Target, the exonuclease domain of human ISG20L2: PRKMVAIDCEMVGTGPKGHVSSLARCSIVNYNGDVLYDEYILPPCHIVDYRTRWSGIRKQHMVNATPFKIARGQILKILTGKIVVGHAIHNDFKALQYFHPKSLTRDTSHIPPLNRKADCPENATMSLKHLTKKLLNRDIQVGKSGHSSVEDAQATMELYKLVEVEWEEHLARNPP

Starting antibody Fv: VH: QVQLVQSGAEVKKPGASVKVSCKASGYTFTSYYMHWVRQAPGQGLEWVGWINPWSGDTFYAQKFRGRVTMTRDTSISTAYMELSRLRSDDTAVYYCARSGTYYYDSGSRFDPWGRGTLVTVSS VL: QAVLTQPPSVSGAPGQRVTISCTGSSSDIGAGYDVHWYQQLPGTAPKLLIYDNSNRPSGVPDRFSGSKSGTSASLAITGLQAEDEADYYCQSYDSSLEGWVFGGGTQLTVL

Here is the predicted structure of the unmutated complex.
Amino acid sequence: PRKMVAIDCEMVGTGPKGHVSSLARCSIVNYNGDVLYDEYILPPCHIVDYRTRWSGIRKQHMVNATPFKIARGQILKILTGKIVVGHAIHNDFKALQYFHPKSLTRDTSHIPPLNRKADCPENATMSLKHLTKKLLNRDIQVGKSGHSSVEDAQATMELYKLVEVEWEEHLARNPP
Amino acid sequence: QVQLVQSGAEVKKPGASVKVSCKASGYTFTSYYMHWVRQAPGQGLEWVGWINPWSGDTFYAQKFRGRVTMTRDTSISTAYMELSRLRSDDTAVYYCARSGTYYYDSGSRFDPWGRGTLVTVSS
Amino acid sequence: QAVLTQPPSVSGAPGQRVTISCTGSSSDIGAGYDVHWYQQLPGTAPKLLIYDNSNRPSGVPDRFSGSKSGTSASLAITGLQAEDEADYYCQSYDSSLEGWVFGGGTQLTVL
Repeated sequence: PRKMVAIDCEMVGTGPKGHVSSLARCSIVNYNGDVLYDEYILPPCHIVDYRTRWSGIRKQHMVNATPFKIARGQILKILTGKIVVGHAIHNDFKALQYFHPKSLTRDTSHIPPLNRKADCPENATMSLKHLTKKLLNRDIQVGKSGHSSVEDAQATMELYKLVEVEWEEHLARNPP
Repeated sequence: QVQLVQSGAEVKKPGASVKVSCKASGYTFTSYYMHWVRQAPGQGLEWVGWINPWSGDTFYAQKFRGRVTMTRDTSISTAYMELSRLRSDDTAVYYCARSGTYYYDSGSRFDPWGRGTLVTVSS
Repeated sequence: QAVLTQPPSVSGAPGQRVTISCTGSSSDIGAGYDVHWYQQLPGTAPKLLIYDNSNRPSGVPDRFSGSKSGTSASLAITGLQAEDEADYYCQSYDSSLEGWVFGGGTQLTVL
């Protein structure tokens, strides 16, 4: 049986006007929420906007951060062959410049049964904060210090577990 | 309409270099990967590598590392592939092709393709 | 030398059904990566025929269909027509190579 992990990433702004989202932190947790990886990552390009209010990334985090190419190799080694759970996970994969197989990808922002449990429209894209509050009775991303990618990855895994049996059966009958 | 327009055919001697261009129109050039694929006469398709036009990052298939350089000029929405130290077995049609950067923006499929640029390497 | 294995040729009479197989490995199709198919008419660039295993782009007739199972994929063409005479390539992504990979191509002849 395949192992399952959850991933969450924080991005900073690079490129012209800080418009490009570049990976600056990545956290990966296992099924039980234990941290398998949590590193600050130095983008290969100049950081224009740390986006600290949302990312939690500050200049001091970059001083000893792992260079992107090295971090990417470490992360991909963890993800290979596993079911990877994330929220709006396409943003994480785009920042990693990586395609994970659709059949092994679970996106909690696009799971109709999860929305139904939260009394949300089945086809709506709901925020991780909203789903976590509604379904887990927890407040995440509190304050203005930025998000914790560990906290967000753990919440994402717990949300998936709420619908795991139903959704895995659905995917087995309706392969992506 | 989305188009990829490639530069014209080239004839080169062994040991020379060639630089092929691919001008994109009809879409946001920096939002998609650009790939290069070659096809020797009577042969199949062989992936050469990709460039992310936004960042300039590249990834080359192992066979071509050390001989290929992919670049782009975002001001004219044009990607380039340069192949050096040409050999006669580099004779091929070289295609550019677009793909998405993640599953929700066209995914990993190649669409569209340029019409190809014939590079002939002969003494 | 092709990473994905396709038969070099297939043939059929007008109106018949043909299938073209595409066999990969545990690091590409077997890892769950999607398969795309391209049609290359003589003297032209490849054109997207089937994407994400079984989807047809606008303009591709429904007599073209695709499927994927295990480490293999298949392209089926029913109601074979003369204009289907072309080369067909499957494509996927391979995680061990970290790159896009093609089949060796299949030449379809309409008899």

The site includes target residues in helices (Phe68, Lys69, Arg72, His90, Asn91, Lys94), strands (Thr14, Val20) and loops (Gly15, Pro44, Cys45, Gly81 and much of Gln97 to Leu104). Binder residues carry H: for heavy or L: for light, numbered sequentially along each chain; target residues have no prefix.

All structures and outcomes here are computed, not measured. The starting design, our first lead, has no reliably modelled position on the target.

If you try H:W54Y + H:T101D, what outcome for binding would you anticipate?

Prediction: Essentially no change. With a smaller aromatic ring in CDR-H2 and an acid in CDR-H3, the binder still finds no definite position, so there are no contacts to interpret.

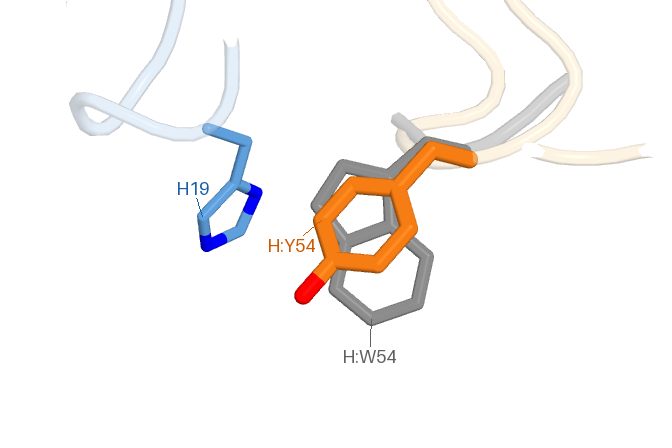
H:W54Y near target His19, with the old binder overlaid on the new pose, the old side chain gray, the new one orange and target residues blue. Here and below, any dashes link polar atoms that lie close in one sampled model; a bond that most other predictions lack is treated as absent in the text.

For predicted binding, is H:W54Y + L:S96Y an upgrade or a downgrade?

Prediction: Neither; a sideways move. Pairing the CDR-H2 tyrosine with another in CDR-L3 leaves the docking uncertain.

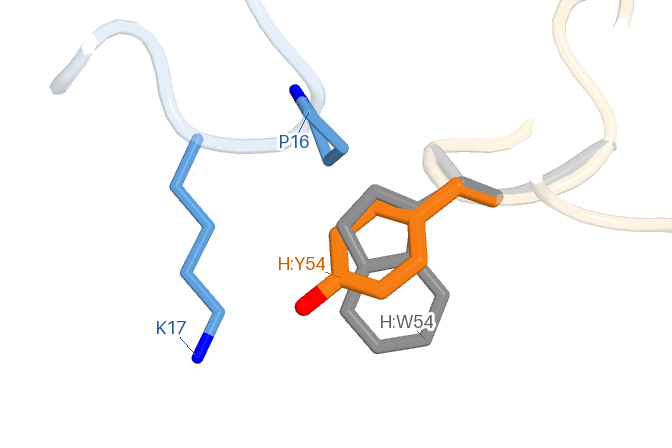
H:W54Y near target Pro16 and Lys17, with the old binder overlaid on the new pose.

Is H:N52D + H:W54Y expected to gain affinity?

Prediction: No, modelled affinity stays just as poor. These two CDR-H2 replacements also leave the binder unsettled.

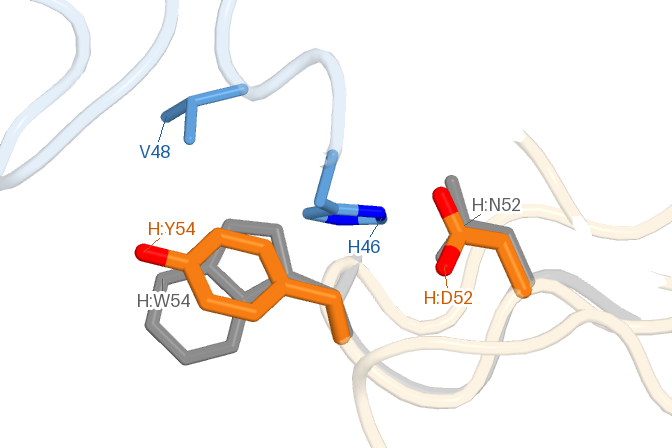
H:N52D + H:W54Y near target His46 and Val48, with the old binder superimposed.

True or false: H:W54F + H:S108P + L:A31L would weaken predicted binding.

Prediction: False; it is equally poor. Replacements across three loops yield no dependable pose, and the starting design remains the current lead.

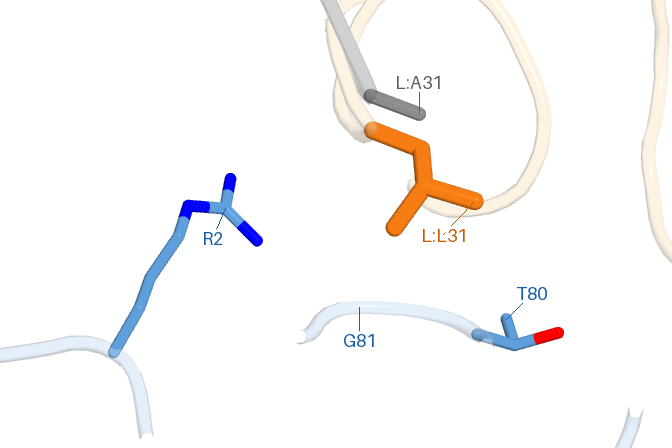
L:A31L near target Arg2, Thr80 and Gly81.

Is H:W54Y + H:S55T + H:D57F + H:T58E + H:S108P predicted to be the better binder?

Prediction: Yes, far better, and it becomes the current lead. A defined interface appears. In CDR-H2, H:Tyr54 rests against Gly15, Pro16 and Val20, H:Thr55 meets Cys45, and H:Phe57 lies on Phe68 and Lys69. A backbone hydrogen bond links H:Glu58 and Lys69, while H:Pro108 in CDR-H3 sits against Phe99.

A phenyl ring plausibly suits Phe68 and the hydrocarbon stem of Lys69 better than aspartate, which is costly to bury. Still, five replacements arrive together, and none can take the credit alone.

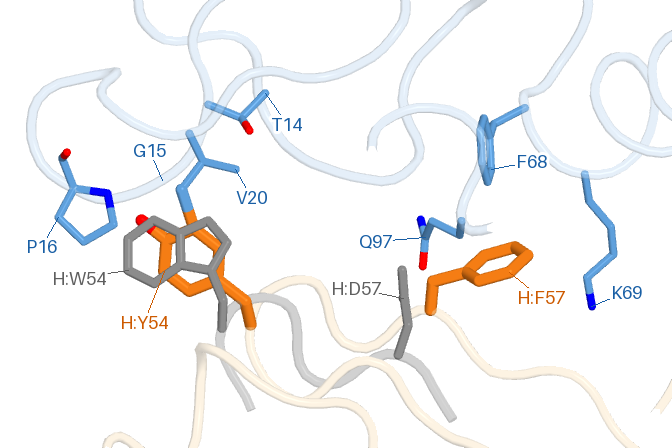
H:W54Y + H:D57F among target Thr14, Gly15, Pro16, Val20, Phe68, Lys69 and Gln97.

Is the L:D52Q variant modelled to bind more tightly than the current lead?

Prediction: No, less tightly. L:Asp52 in CDR-L2 forms a salt bridge with Lys102, whereas neutral glutamine only grazes it. The missing charge is the likely cause, although contacts also move elsewhere: H:Tyr54 leaves Gly15 and Pro16, and H:Tyr102 gains a hydrogen bond to His90. The aspartate stays.

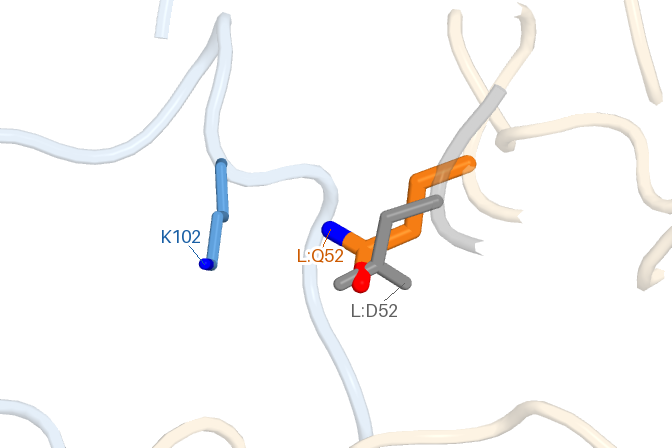
L:D52Q beside target Lys102.

If you try H:T55S + H:F57D + H:P108S, what would you anticipate for binding?

Prediction: A large decline. These reversions remove the side chains that meet Cys45, Phe68, Lys69 and Phe99, and the binder can no longer be placed reliably. H:Tyr54 and H:Glu58 apparently cannot hold the pose without some of that packing. The current lead stands.

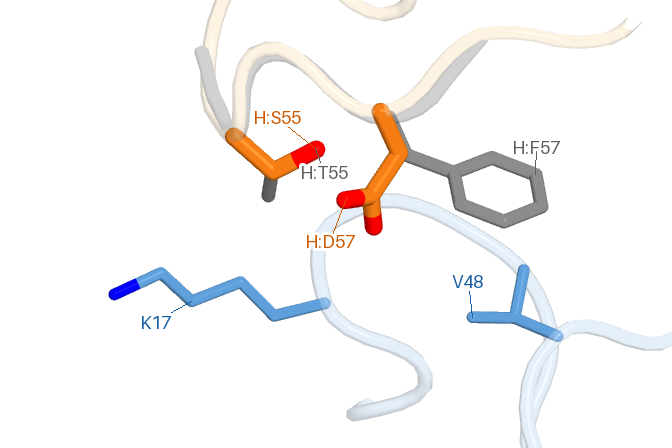
H:T55S + H:F57D near target Lys17 and Val48, with the old binder superimposed.

For predicted binding, is H:F57D + L:A31L + L:W100F an upgrade or a downgrade?

Prediction: A large downgrade, so it is set aside. The pose shifts: H:Asp57 hydrogen-bonds to Gln97 instead of covering Phe68 and Lys69, and H:Tyr54 slips off Gly15 and Pro16. L:Phe100 gains contact with Phe99, while L:Leu31, like the alanine, only skims the target. Losing the nonpolar side chain of H:Phe57 is a reasonable suspect, though this variant does not isolate it.

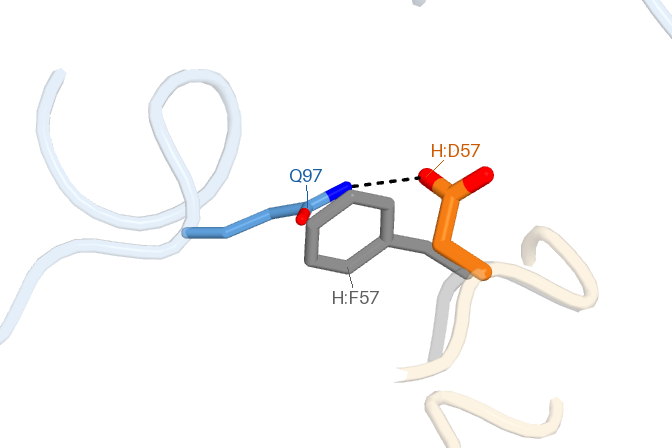
H:F57D near target Gln97, with the old binder overlaid on the new pose.

Is H:T55S + H:F57D + H:E58T expected to gain affinity?

Prediction: No, computed affinity falls sharply, and the current lead stays. With the residues that contact Cys45, Phe68 and Lys69 reverted, no trustworthy pose remains. H:Tyr54 and H:Pro108 are both still present, so that pair appears insufficient.

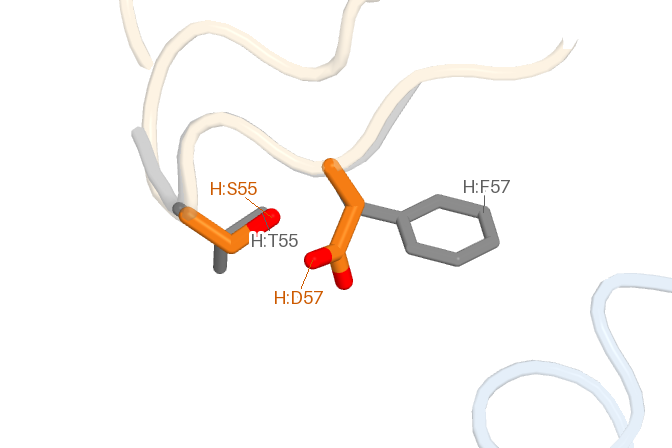
H:T55S + H:F57D with the old binder superimposed and no target residue near enough to draw.

True or false: L:A31L alone would cost the binder some predicted binding.

Prediction: False; it gains slightly and becomes the current lead. In CDR-L1, L:Ala31 only brushes Arg2, Pro101 and Leu104, whereas leucine settles against Gly81. Glycine leaves its backbone accessible, and the longer side chain probably fills space there. This replacement also appears in two discarded variants, suggesting that it can refine an interface but cannot rescue one.

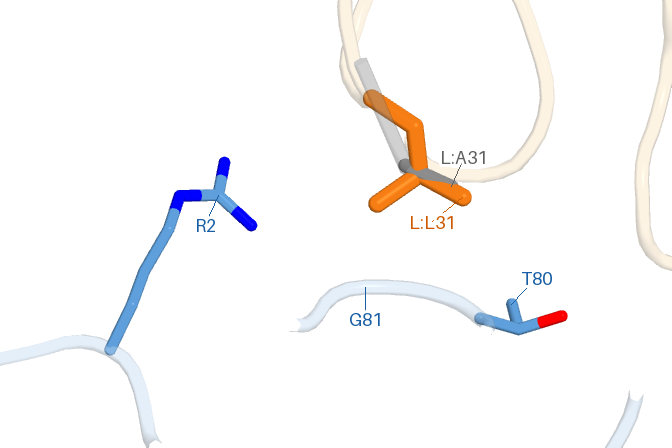
L:A31L beside target Arg2, Thr80 and Gly81.

Is L:D52E + L:N55E predicted to be the better binder?

Prediction: No, it is comparable, and is not carried forward. L:Glu52 preserves the salt bridge to Lys102, and neither L:Asn55 nor L:Glu55 holds a lasting target contact. Set beside the glutamine variant, this suggests that charge matters more than length opposite Lys102.

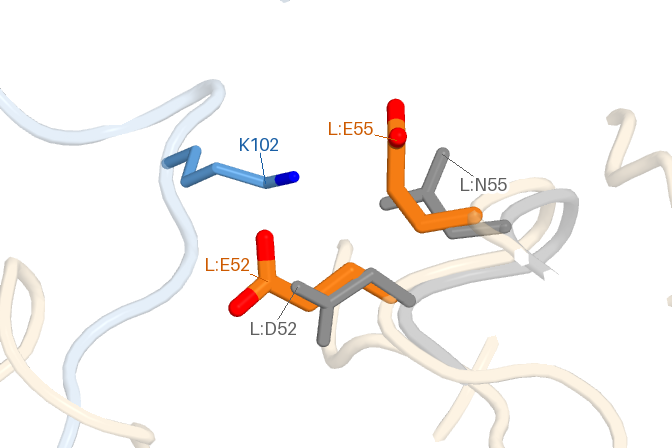
L:D52E + L:N55E with target Lys102.

Is H:Y33F + H:F57L + L:D52E + L:E98S modelled to bind more tightly than the current lead?

Prediction: Yes, more tightly, and all four replacements are kept. Where H:Phe57 contacts Phe68, Lys69 and Arg72, H:Leu57 nestles against Pro44 and Phe68. Nearby, H:Phe59 picks up Lys69, and H:Tyr54 trades Pro16 for contact with Cys45 and a hydrogen bond to Thr14.

H:Phe33 keeps the contact with Gln97, L:Glu52 keeps the salt bridge, and L:Ser98, like the glutamate, has no stable target partner. Leucine may let CDR-H2 seat itself better, but its share of the gain is unknown.

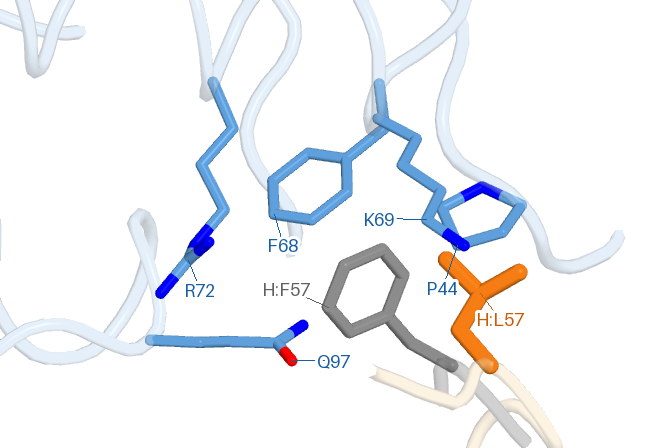
H:F57L among target Pro44, Phe68, Lys69, Arg72 and Gln97.

If you try H:W50E + H:T101I, what outcome for binding would you anticipate?

Prediction: A steep decline, so neither is kept. Locally, marginal contacts become closer ones: H:Glu50 hydrogen-bonds to Gln97, and H:Ile101 leans on Lys94. However, H:Asn52 loses its hydrogen bond to Gln97, and H:Tyr54 exchanges those to Thr14 and the Gly15 backbone for one to the His19 backbone. The new contacts may come at the expense of a better CDR-H2 arrangement.

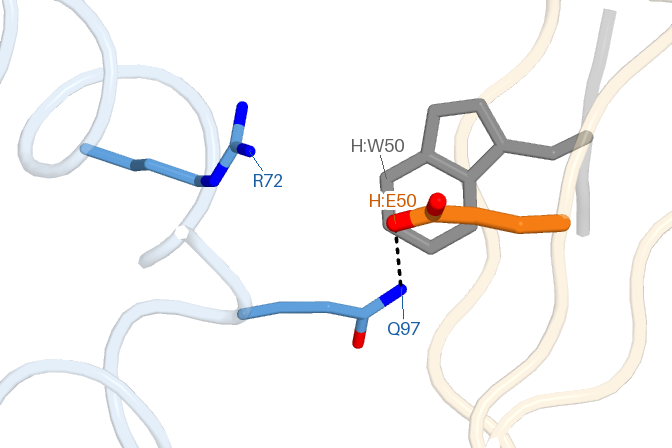
H:W50E near target Arg72 and Gln97.

For predicted binding, is H:G107Y an upgrade or a downgrade?

Prediction: A large downgrade. H:Gly107 hardly reaches Phe99, while tyrosine presses against it and hydrogen-bonds to its backbone. Yet despite further gains by H:Tyr102 and H:Leu57, H:Phe33 loses Gln97, and H:Tyr54 loses Thr14 and Gly15. The added bulk, or the loss of glycine's flexibility, probably disturbs the seating of neighboring loops.

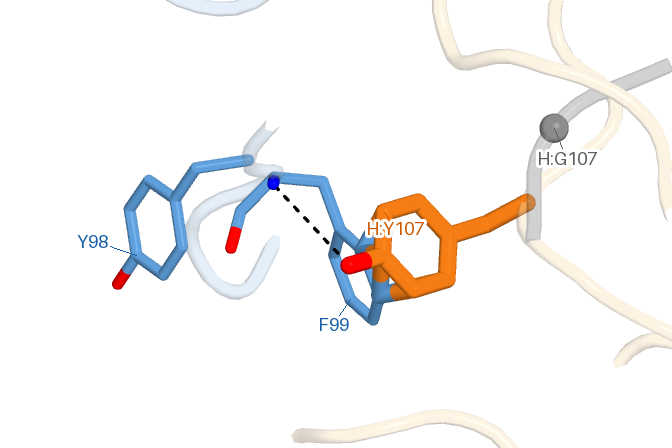
H:G107Y beside target Tyr98 and Phe99.

The best design overall is therefore H:Y33F + H:W54Y + H:S55T + H:D57L + H:T58E + H:S108P + L:A31L + L:D52E + L:E98S. It has a confidently modelled interface and is predicted to bind far better than the start.

Final sequence: VH: QVQLVQSGAEVKKPGASVKVSCKASGYTFTSYFMHWVRQAPGQGLEWVGWINPYTGLEFYAQKFRGRVTMTRDTSISTAYMELSRLRSDDTAVYYCARSGTYYYDSGPRFDPWGRGTLVTVSS VL: QAVLTQPPSVSGAPGQRVTISCTGSSSDIGLGYDVHWYQQLPGTAPKLLIYENSNRPSGVPDRFSGSKSGTSASLAITGLQAEDEADYYCQSYDSSLSGWVFGGGTQLTVL

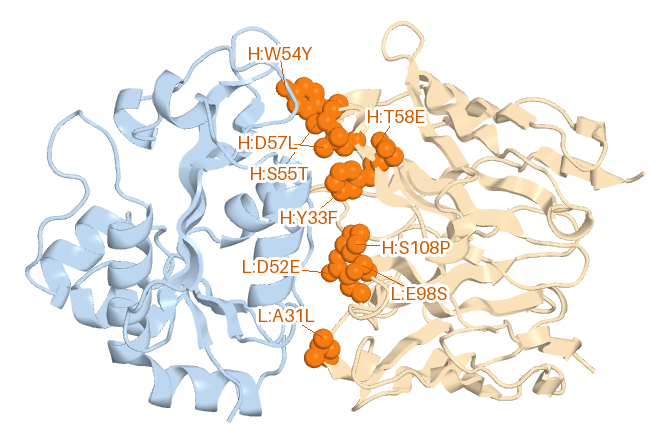
The final complex, with the target pale blue, the binder pale orange and side chains that differ from the start as orange spheres.

Against this target, the predictions favor a closely fitted CDR-H2. That means a nonpolar side chain such as H:Leu57 against Phe68, H:Thr55 against Pro44 and Cys45, and the ring of H:Phe59 along Lys69 and Arg72. Hydrogen bonds complete the fit, from H:Tyr54 to Thr14 and Gly15 and from H:Asn52 to Gln97. The support is for this group as a whole, since none of these positions is varied alone.

In CDR-H3, the favored design sets H:Tyr102, H:Tyr103 and H:Tyr104 around His90, with H:Pro108 on Phe99. In the light chain, it faces Lys102 with acids, L:Asp34 and L:Glu52 (aspartate also serves), lays L:Tyr33 on Tyr98 and Pro101, and gains a little from L:Leu31 at Gly81.

The predictions disfavor neutralizing L:Asp52, putting a bulky ring in place of H:Gly107, the pair H:W50E + H:T101I, and every tested combination containing H:Asp57. Judge a new contact by what it displaces elsewhere.